Engineer: The target is prefoldin subunit beta: MEQQLQSIVQELQIIRGQIQSLTAQFNEVSLTIEALNNQSPDRSVYRALGGVLLEVEDRESLANDLASTKETLETHLSNLNEREEELRDQYKVATENAD

The starting antibody Fv, numbered sequentially along each chain, is: VH: QVQLVQSGAEVKKPGASVKVSCKASGYTFTNSYMNWMRQAPGQGLEWMGDINPNYGLATYADKFQGRVTFTLDTSISTAYMELSRLRSDDTAVYYCARENLSGDHFNGSFDIWGQGTLVTVSS VL: DVVMTQSPLSLPVTLGQPASISCRSSQSLLNSRGGNYLHWYLQKPGQSPQLLIYLASNRASGVPDRFSGSGSGTDFTLKISRVEAEDVGVYYCMQALYMPPTFGQGTKLEIK

In silico complex, binder last:
Amino acid sequence: MEQQLQSIVQELQIIRGQIQSLTAQFNEVSLTIEALNNQSPDRSVYRALGGVLLEVEDRESLANDLASTKETLETHLSNLNEREEELRDQYKVATENAD
Amino acid sequence: QVQLVQSGAEVKKPGASVKVSCKASGYTFTNSYMNWMRQAPGQGLEWMGDINPNYGLATYADKFQGRVTFTLDTSISTAYMELSRLRSDDTAVYYCARENLSGDHFNGSFDIWGQGTLVTVSS
Amino acid sequence: DVVMTQSPLSLPVTLGQPASISCRSSQSLLNSRGGNYLHWYLQKPGQSPQLLIYLASNRASGVPDRFSGSGSGTDFTLKISRVEAEDVGVYYCMQALYMPPTFGQGTKLEIK
């Protein structure tokens, strides 16, 4: 019983940390897409790779990559939020059975 | 500056409801869980529950289940706590606090607190 | 619920002297990955609580190095190496491993 509760809590802590990390990534990608869309098409856009700035030749391809990343993050966040709800329900049941 | 600013003090009669607001600034509102605590006069702190700002999933302490509701308005970075069917022993200062974003993982500490909202319930 | 017991409940200290506050948990706060989910807060007179120490021993941002936390499992200690006038207030420990999070009853530090 105590080990069951600790296992649920441990997974819940991991899930909540992942939700916070991926939400921050989602917000960053969303802001990047907005900035790219508002940038003049005549201005150069650069990508940071390993501490080097590289000019992006194909802005449309970059925009599509960012949109795909955003969609992937949304899917992961949805799955994690559902898992959190499941874990909180499991915790509630486990504490009711112990008491 | 990272800040949580709460709505002003309220005086209520038994049986009424109160809704306290908590406006965040200086950080991305959806990055951190919002928690609610209360402190009766001259007493210690009591956790009331939390809310996931990304999904809106709220968890309430058993003592408050059925009487408290947490909501969000992400467009104005504001969290709300509504407590219904107020009793005189609900007289307390109510605090919002965000989960600590420092460190590598979720740790359940609260690094930024609102200034508190006094709710007085008297006949 | 996990019961958190602080001692002493009242702590008069001479300015410039050390202070020590004990917090004891009814269950171990050490999770299977080695972290101690015990946090310390200070509530100065008329203010909201502020985080001092998280995960038993890590100082929060802006907290002076005269504050330190130690302990593991069920027994935890907050130490102030040299008490200053601005340290007056009520100190709370809080456990965050088990639901619901629970606070100790508080230790009121005063300058005598």

Analyst: All structures and binding effects here are computed, not measured.

Engineer: Round one is VH N31D+Y55S. In CDR-H1, Asn31 rests on target Ala24 and hydrogen-bonds to Asn27; in CDR-H2, Tyr55 lies against target Asn81. Is this variant predicted to bind more strongly or weakly than the start?

Analyst: More strongly, so it becomes the running best. Asp31 and Ser55 keep those contacts, while VL Leu97 and Tyr98 loosen on the target. The contacts don't explain the gain.

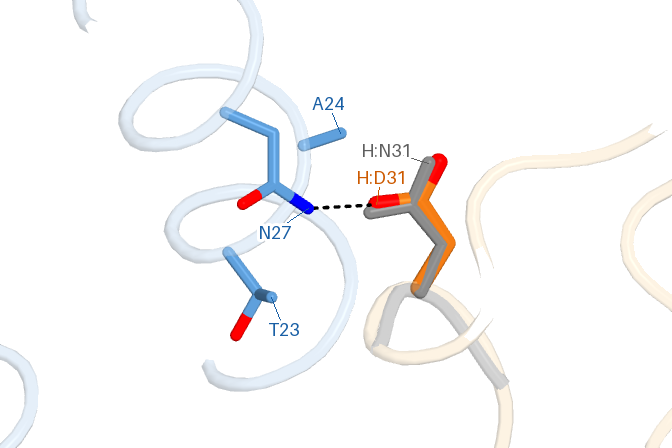
VH N31D, old side chain gray and new orange, beside target Thr23, Ala24 and Asn27 in blue. In every panel, a dashed line is a polar contact in that particular model; the text counts only contacts that most of the models share.

Engineer: In VL Y37H+Y98M, Tyr37 of CDR-L1 hydrogen-bonds to target Gln13, and Tyr98 of CDR-L3 grazes target Glu2, Leu5, Gln6 and Tyr91. True or false: predicted binding is less tight than the running best's.

Analyst: True, far less. No reliable pose emerges. One or both tyrosine rings may help seat VL.

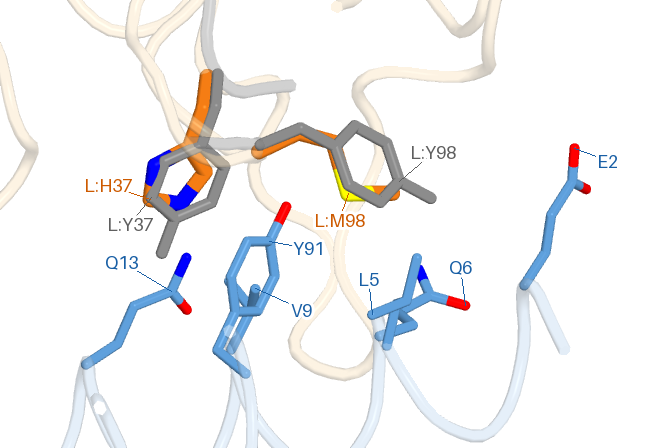
VL Y37H+Y98M laid onto the earlier pose, near target Gln6, Gln13 and Tyr91.

Engineer: VH D31N + VL L30V restores asparagine beside target Ala24 and Asn27, and shortens a CDR-L1 leucine whose backbone bonds to target Gln6. Tell me whether modelled binding is better or worse.

Analyst: Better, and both swaps carry forward. Asn31 keeps the contacts. Val30 only brushes Gln6, but VL Tyr98 regains its hydrogen bond there. VH Leu57 reaches target Arg88, while VL Arg33 eases off target Ile14. Those gains may outweigh the losses.

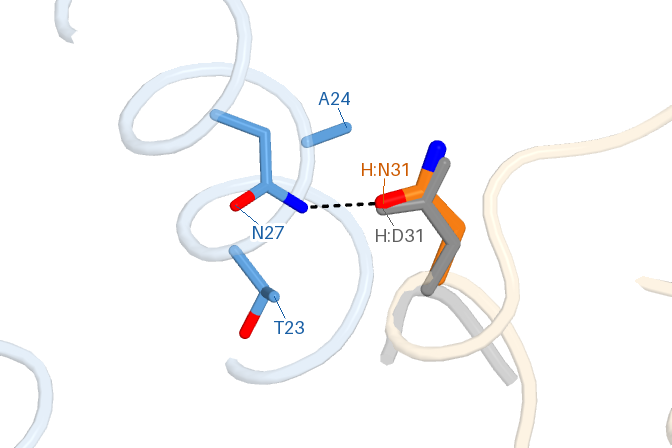
VH D31N beside target Thr23, Ala24 and Asn27.

Engineer: Take VH S32Q + VL Y98T. Ser32 in CDR-H1 skims target Gln20; Tyr98 presses against target Gln6 and bonds to it. Is this a stronger or weaker predicted binder?

Analyst: Much weaker, although VH Glu99 gains a salt bridge to target Arg16. Gln32 still skims Gln20, and Thr98 merely grazes target Val9. Threonine is probably too short to hold Gln6.

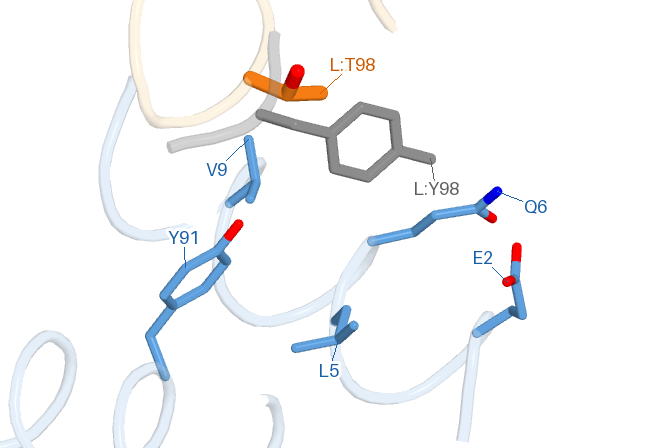
VL Y98T near target Gln6, Val9 and Tyr91.

Engineer: VH N31D + VL P101Y returns aspartate beside target Ala24 and Asn27, and replaces a CDR-L3 proline with no lasting target contact. True or false: computed binding weakens.

Analyst: False; it tightens, making this the running best. Asp31 keeps the contacts, and Tyr101 brushes target Arg16. Both directions at VH 31 accompany gains, so the partner swaps may matter more, though none is tested alone.

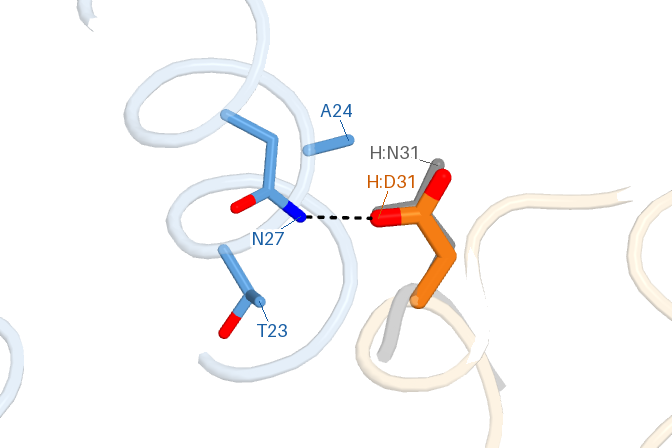
VH N31D beside target Thr23, Ala24 and Asn27.

Engineer: VH D31Y+Y33N replaces that aspartate and CDR-H1 Tyr33, which lies across target Arg16, Gln20 and Glu84, hydrogen-bonding to the latter two. Is binding expected to be better or worse?

Analyst: Far worse, with no dependable pose. Asparagine probably cannot span those helical residues as the ring does, and Tyr31 may add crowding.

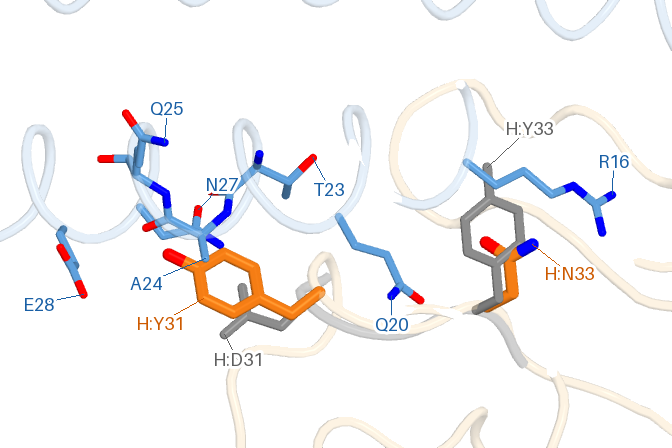
VH D31Y+Y33N laid onto the earlier pose, near target Arg16, Gln20, Ala24 and Asn27.

Engineer: In VH D50T + VL M99L, Asp50 of CDR-H2 salt-bridges target Arg16. Met99 of CDR-L3 rests on target Tyr91 and bonds to it through the backbone. Stronger or weaker, by prediction?

Analyst: Much weaker, and its placement is uncertain. Threonine cannot balance arginine's charge, a plausible cost, and branched leucine may fit Tyr91 poorly.

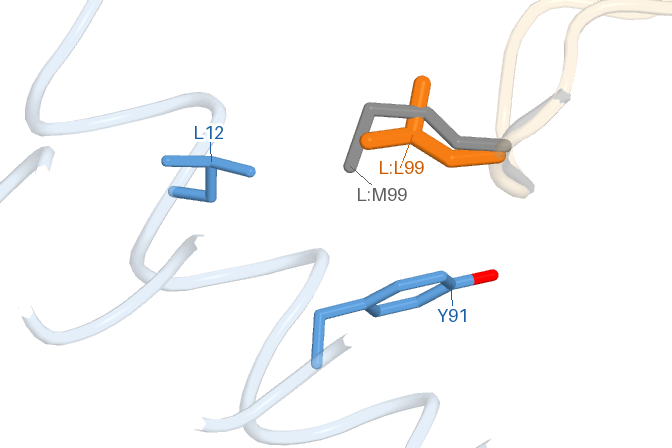
VL M99L laid onto the earlier pose, near target Leu12 and Tyr91.

Engineer: Consider VH A58F+E99P. The backbone of CDR-H2 Ala58 bonds to target Arg88; CDR-H3 Glu99 grazes target Gln20. True or false: modelled binding is less tight.

Analyst: True, by a wide margin. Both contacts persist, but VH Tyr33, Asn54 and Thr59 lose or change hydrogen-bond partners. Proline's rigidity or phenylalanine's bulk may distort the loops.

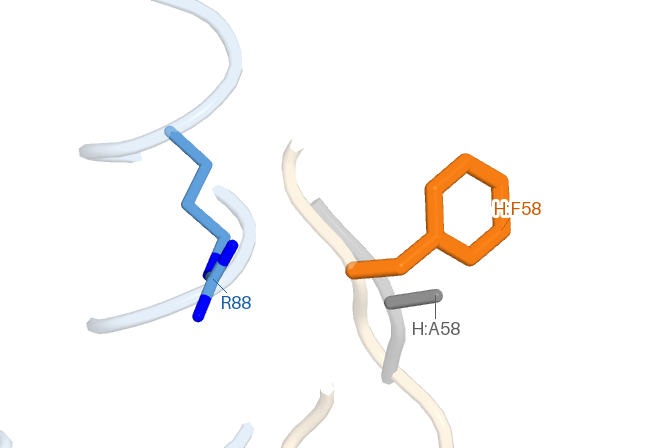
VH A58F beside target Arg88.

Engineer: In VH S55L + VL N31R, Ser55 sits against target Asn81, and CDR-L1 Asn31 skims target Gln13. Tell me whether predicted binding is better or worse.

Analyst: Far worse, in a different pose. Leu55 meets target Gln6 and Val9, while Arg31 pairs with target Glu84 near the like-charged Arg88. The larger side chains may not fit the original arrangement.

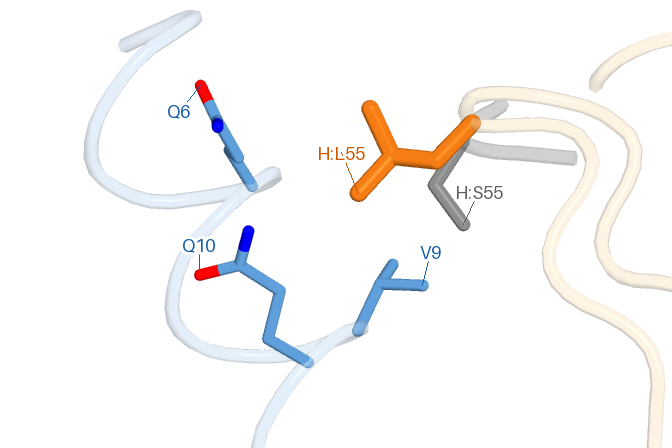
VH S55L near target Gln6, Val9 and Gln10, with the old binder laid onto the new pose.

Engineer: VH N52W+S55R changes CDR-H2, where Asn52 hydrogen-bonds to target Asn81 and Glu84, and Ser55 touches Asn81. Is the expected binding stronger or weaker?

Analyst: Much weaker, without a trustworthy pose. Two bulky residues probably crowd this polar patch and forfeit asparagine's bonds.

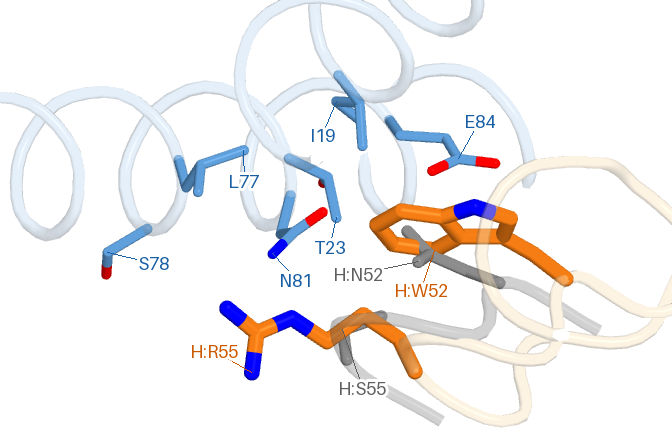
VH N52W+S55R near target Leu77, Asn81 and Glu84.

Engineer: VH Y33F+N54L removes Tyr33's hydroxyl, bonded to target Glu84, and the amide of CDR-H2 Asn54, bonded to target Asn81. True or false: predicted binding weakens.

Analyst: True, greatly. Phe33 keeps the ring's packing, and Leu54 meets target Leu77, but both bonds vanish. Hydrophobic contact apparently cannot replace them.

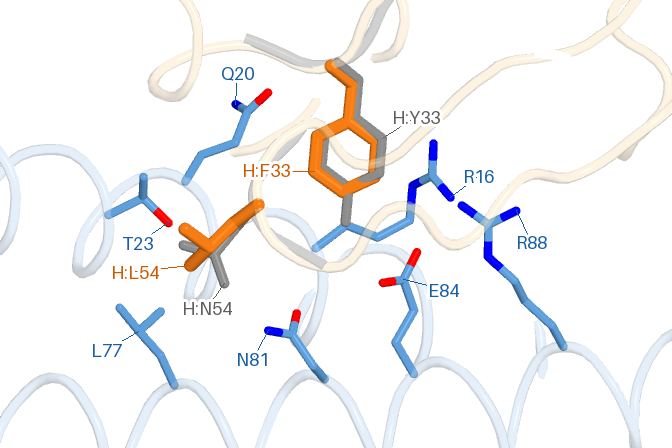
VH Y33F+N54L near target Arg16, Leu77, Asn81 and Glu84.

Engineer: In VL N31T+L97H, Asn31 brushes target Gln13, and CDR-L3 Leu97 rests on target Val9. Does that leave computed binding better or worse?

Analyst: Far worse. The pose shifts, Thr31 grazes target Glu85, His97 finds no steady partner, and VL Ser32 loses its bond to target Gln10. Polar histidine may suit valine poorly.

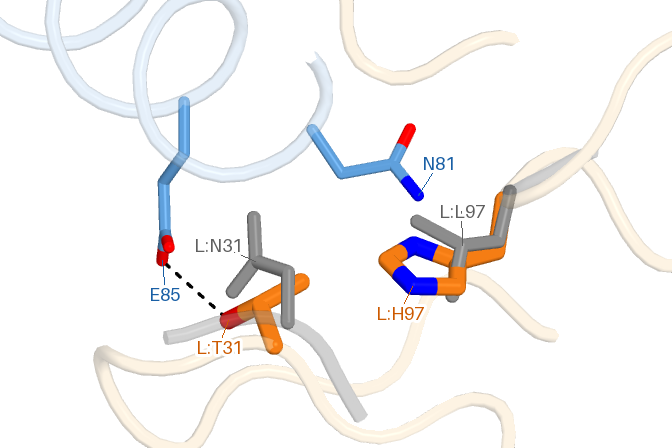
VL N31T+L97H near target Asn81 and Glu85, with the old binder laid onto the new pose.

Engineer: VH Y33Q + VL Y98I replaces the ring spanning target Arg16, Gln20 and Glu84, and the one holding target Gln6. A stronger or weaker binder, as modelled?

Analyst: Much weaker, with no convincing pose. Glutamine lacks the flat face and isoleucine the hydroxyl; either loss could matter.

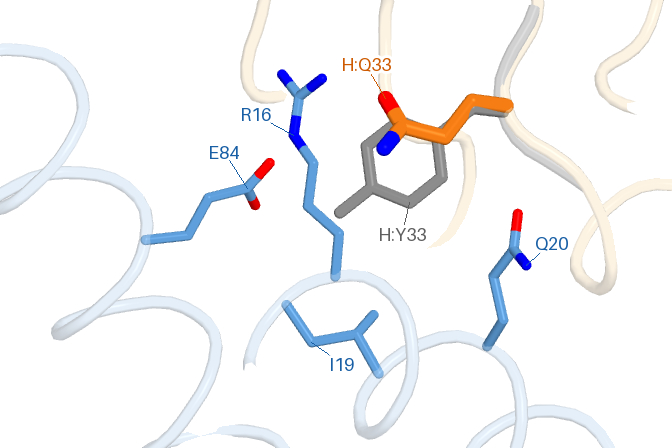
VH Y33Q laid onto the earlier pose, near target Arg16, Ile19, Gln20 and Glu84.

Engineer: VH Y33F+S55F drops the hydroxyl bonded to target Glu84 and enlarges the serine against target Asn81. True or false: expected binding is less tight.

Analyst: True, far less. The binder shifts, putting Phe33 on target Leu12 and Phe55 on target Leu5, Gln6 and Val9. The missing bond or added bulk may dislodge it.

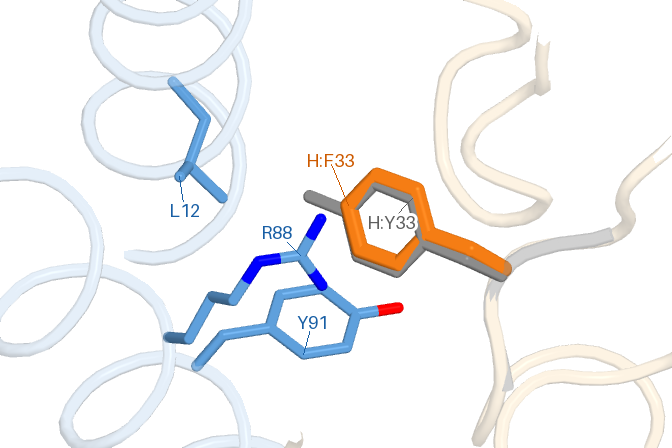
VH Y33F near target Leu12, Arg88 and Tyr91, with the old binder laid onto the new pose.

Engineer: VL R33S+Y37F alters CDR-L1, where Arg33 skims target Ile14 and Tyr37 lies against target Gln13. Tell me whether predicted binding is better or worse.

Analyst: Worse. Ser33 makes no lasting contact, while Phe37 stays on Gln13. These small contact changes leave the cause unclear.

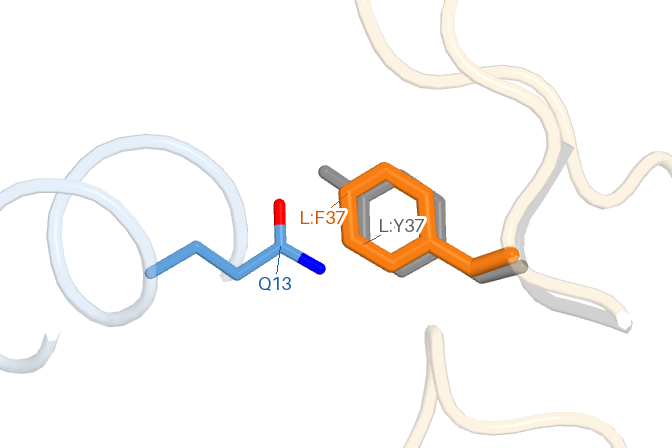
VL Y37F beside target Gln13.

Engineer: Which design ranks highest overall?

Analyst: Round five's, carrying VH N31D+Y55S and VL L30V+P101Y, and predicted to bind far better than the start: VH: QVQLVQSGAEVKKPGASVKVSCKASGYTFTDSYMNWMRQAPGQGLEWMGDINPNSGLATYADKFQGRVTFTLDTSISTAYMELSRLRSDDTAVYYCARENLSGDHFNGSFDIWGQGTLVTVSS VL: DVVMTQSPLSLPVTLGQPASISCRSSQSLVNSRGGNYLHWYLQKPGQSPQLLIYLASNRASGVPDRFSGSGSGTDFTLKISRVEAEDVGVYYCMQALYMPYTFGQGTKLEIK

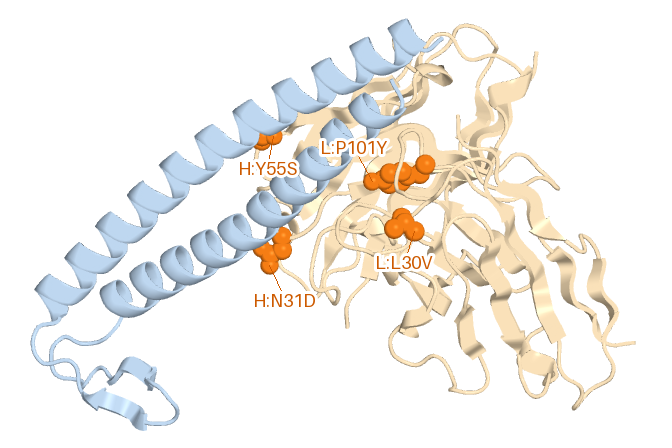
The final complex, target pale blue and binder pale orange, with side chains that differ from the start as orange spheres.

Engineer: What does this target want from a binder?

Analyst: The predictions favor polar partners along its helices. In VH, that means Tyr33, hydroxyl included, across target Arg16, Gln20 and Glu84; acidic Asp50 against Arg16; and the Asn52 and Asn54 amides at target Asn81. Small serine suits VH 55, and aspartate or asparagine suits VH 31. In VL, they favor hydrophobic Leu97 on target Val9, Met99 on target Tyr91, and Tyr37 and Tyr98 on target Gln13 and Gln6, respectively.

They disfavor replacing those tyrosines, adding bulk at VH 52 or 55, and trading hydrogen bonds for hydrophobic contact. Because the swaps come in pairs, each single-position preference remains an inference.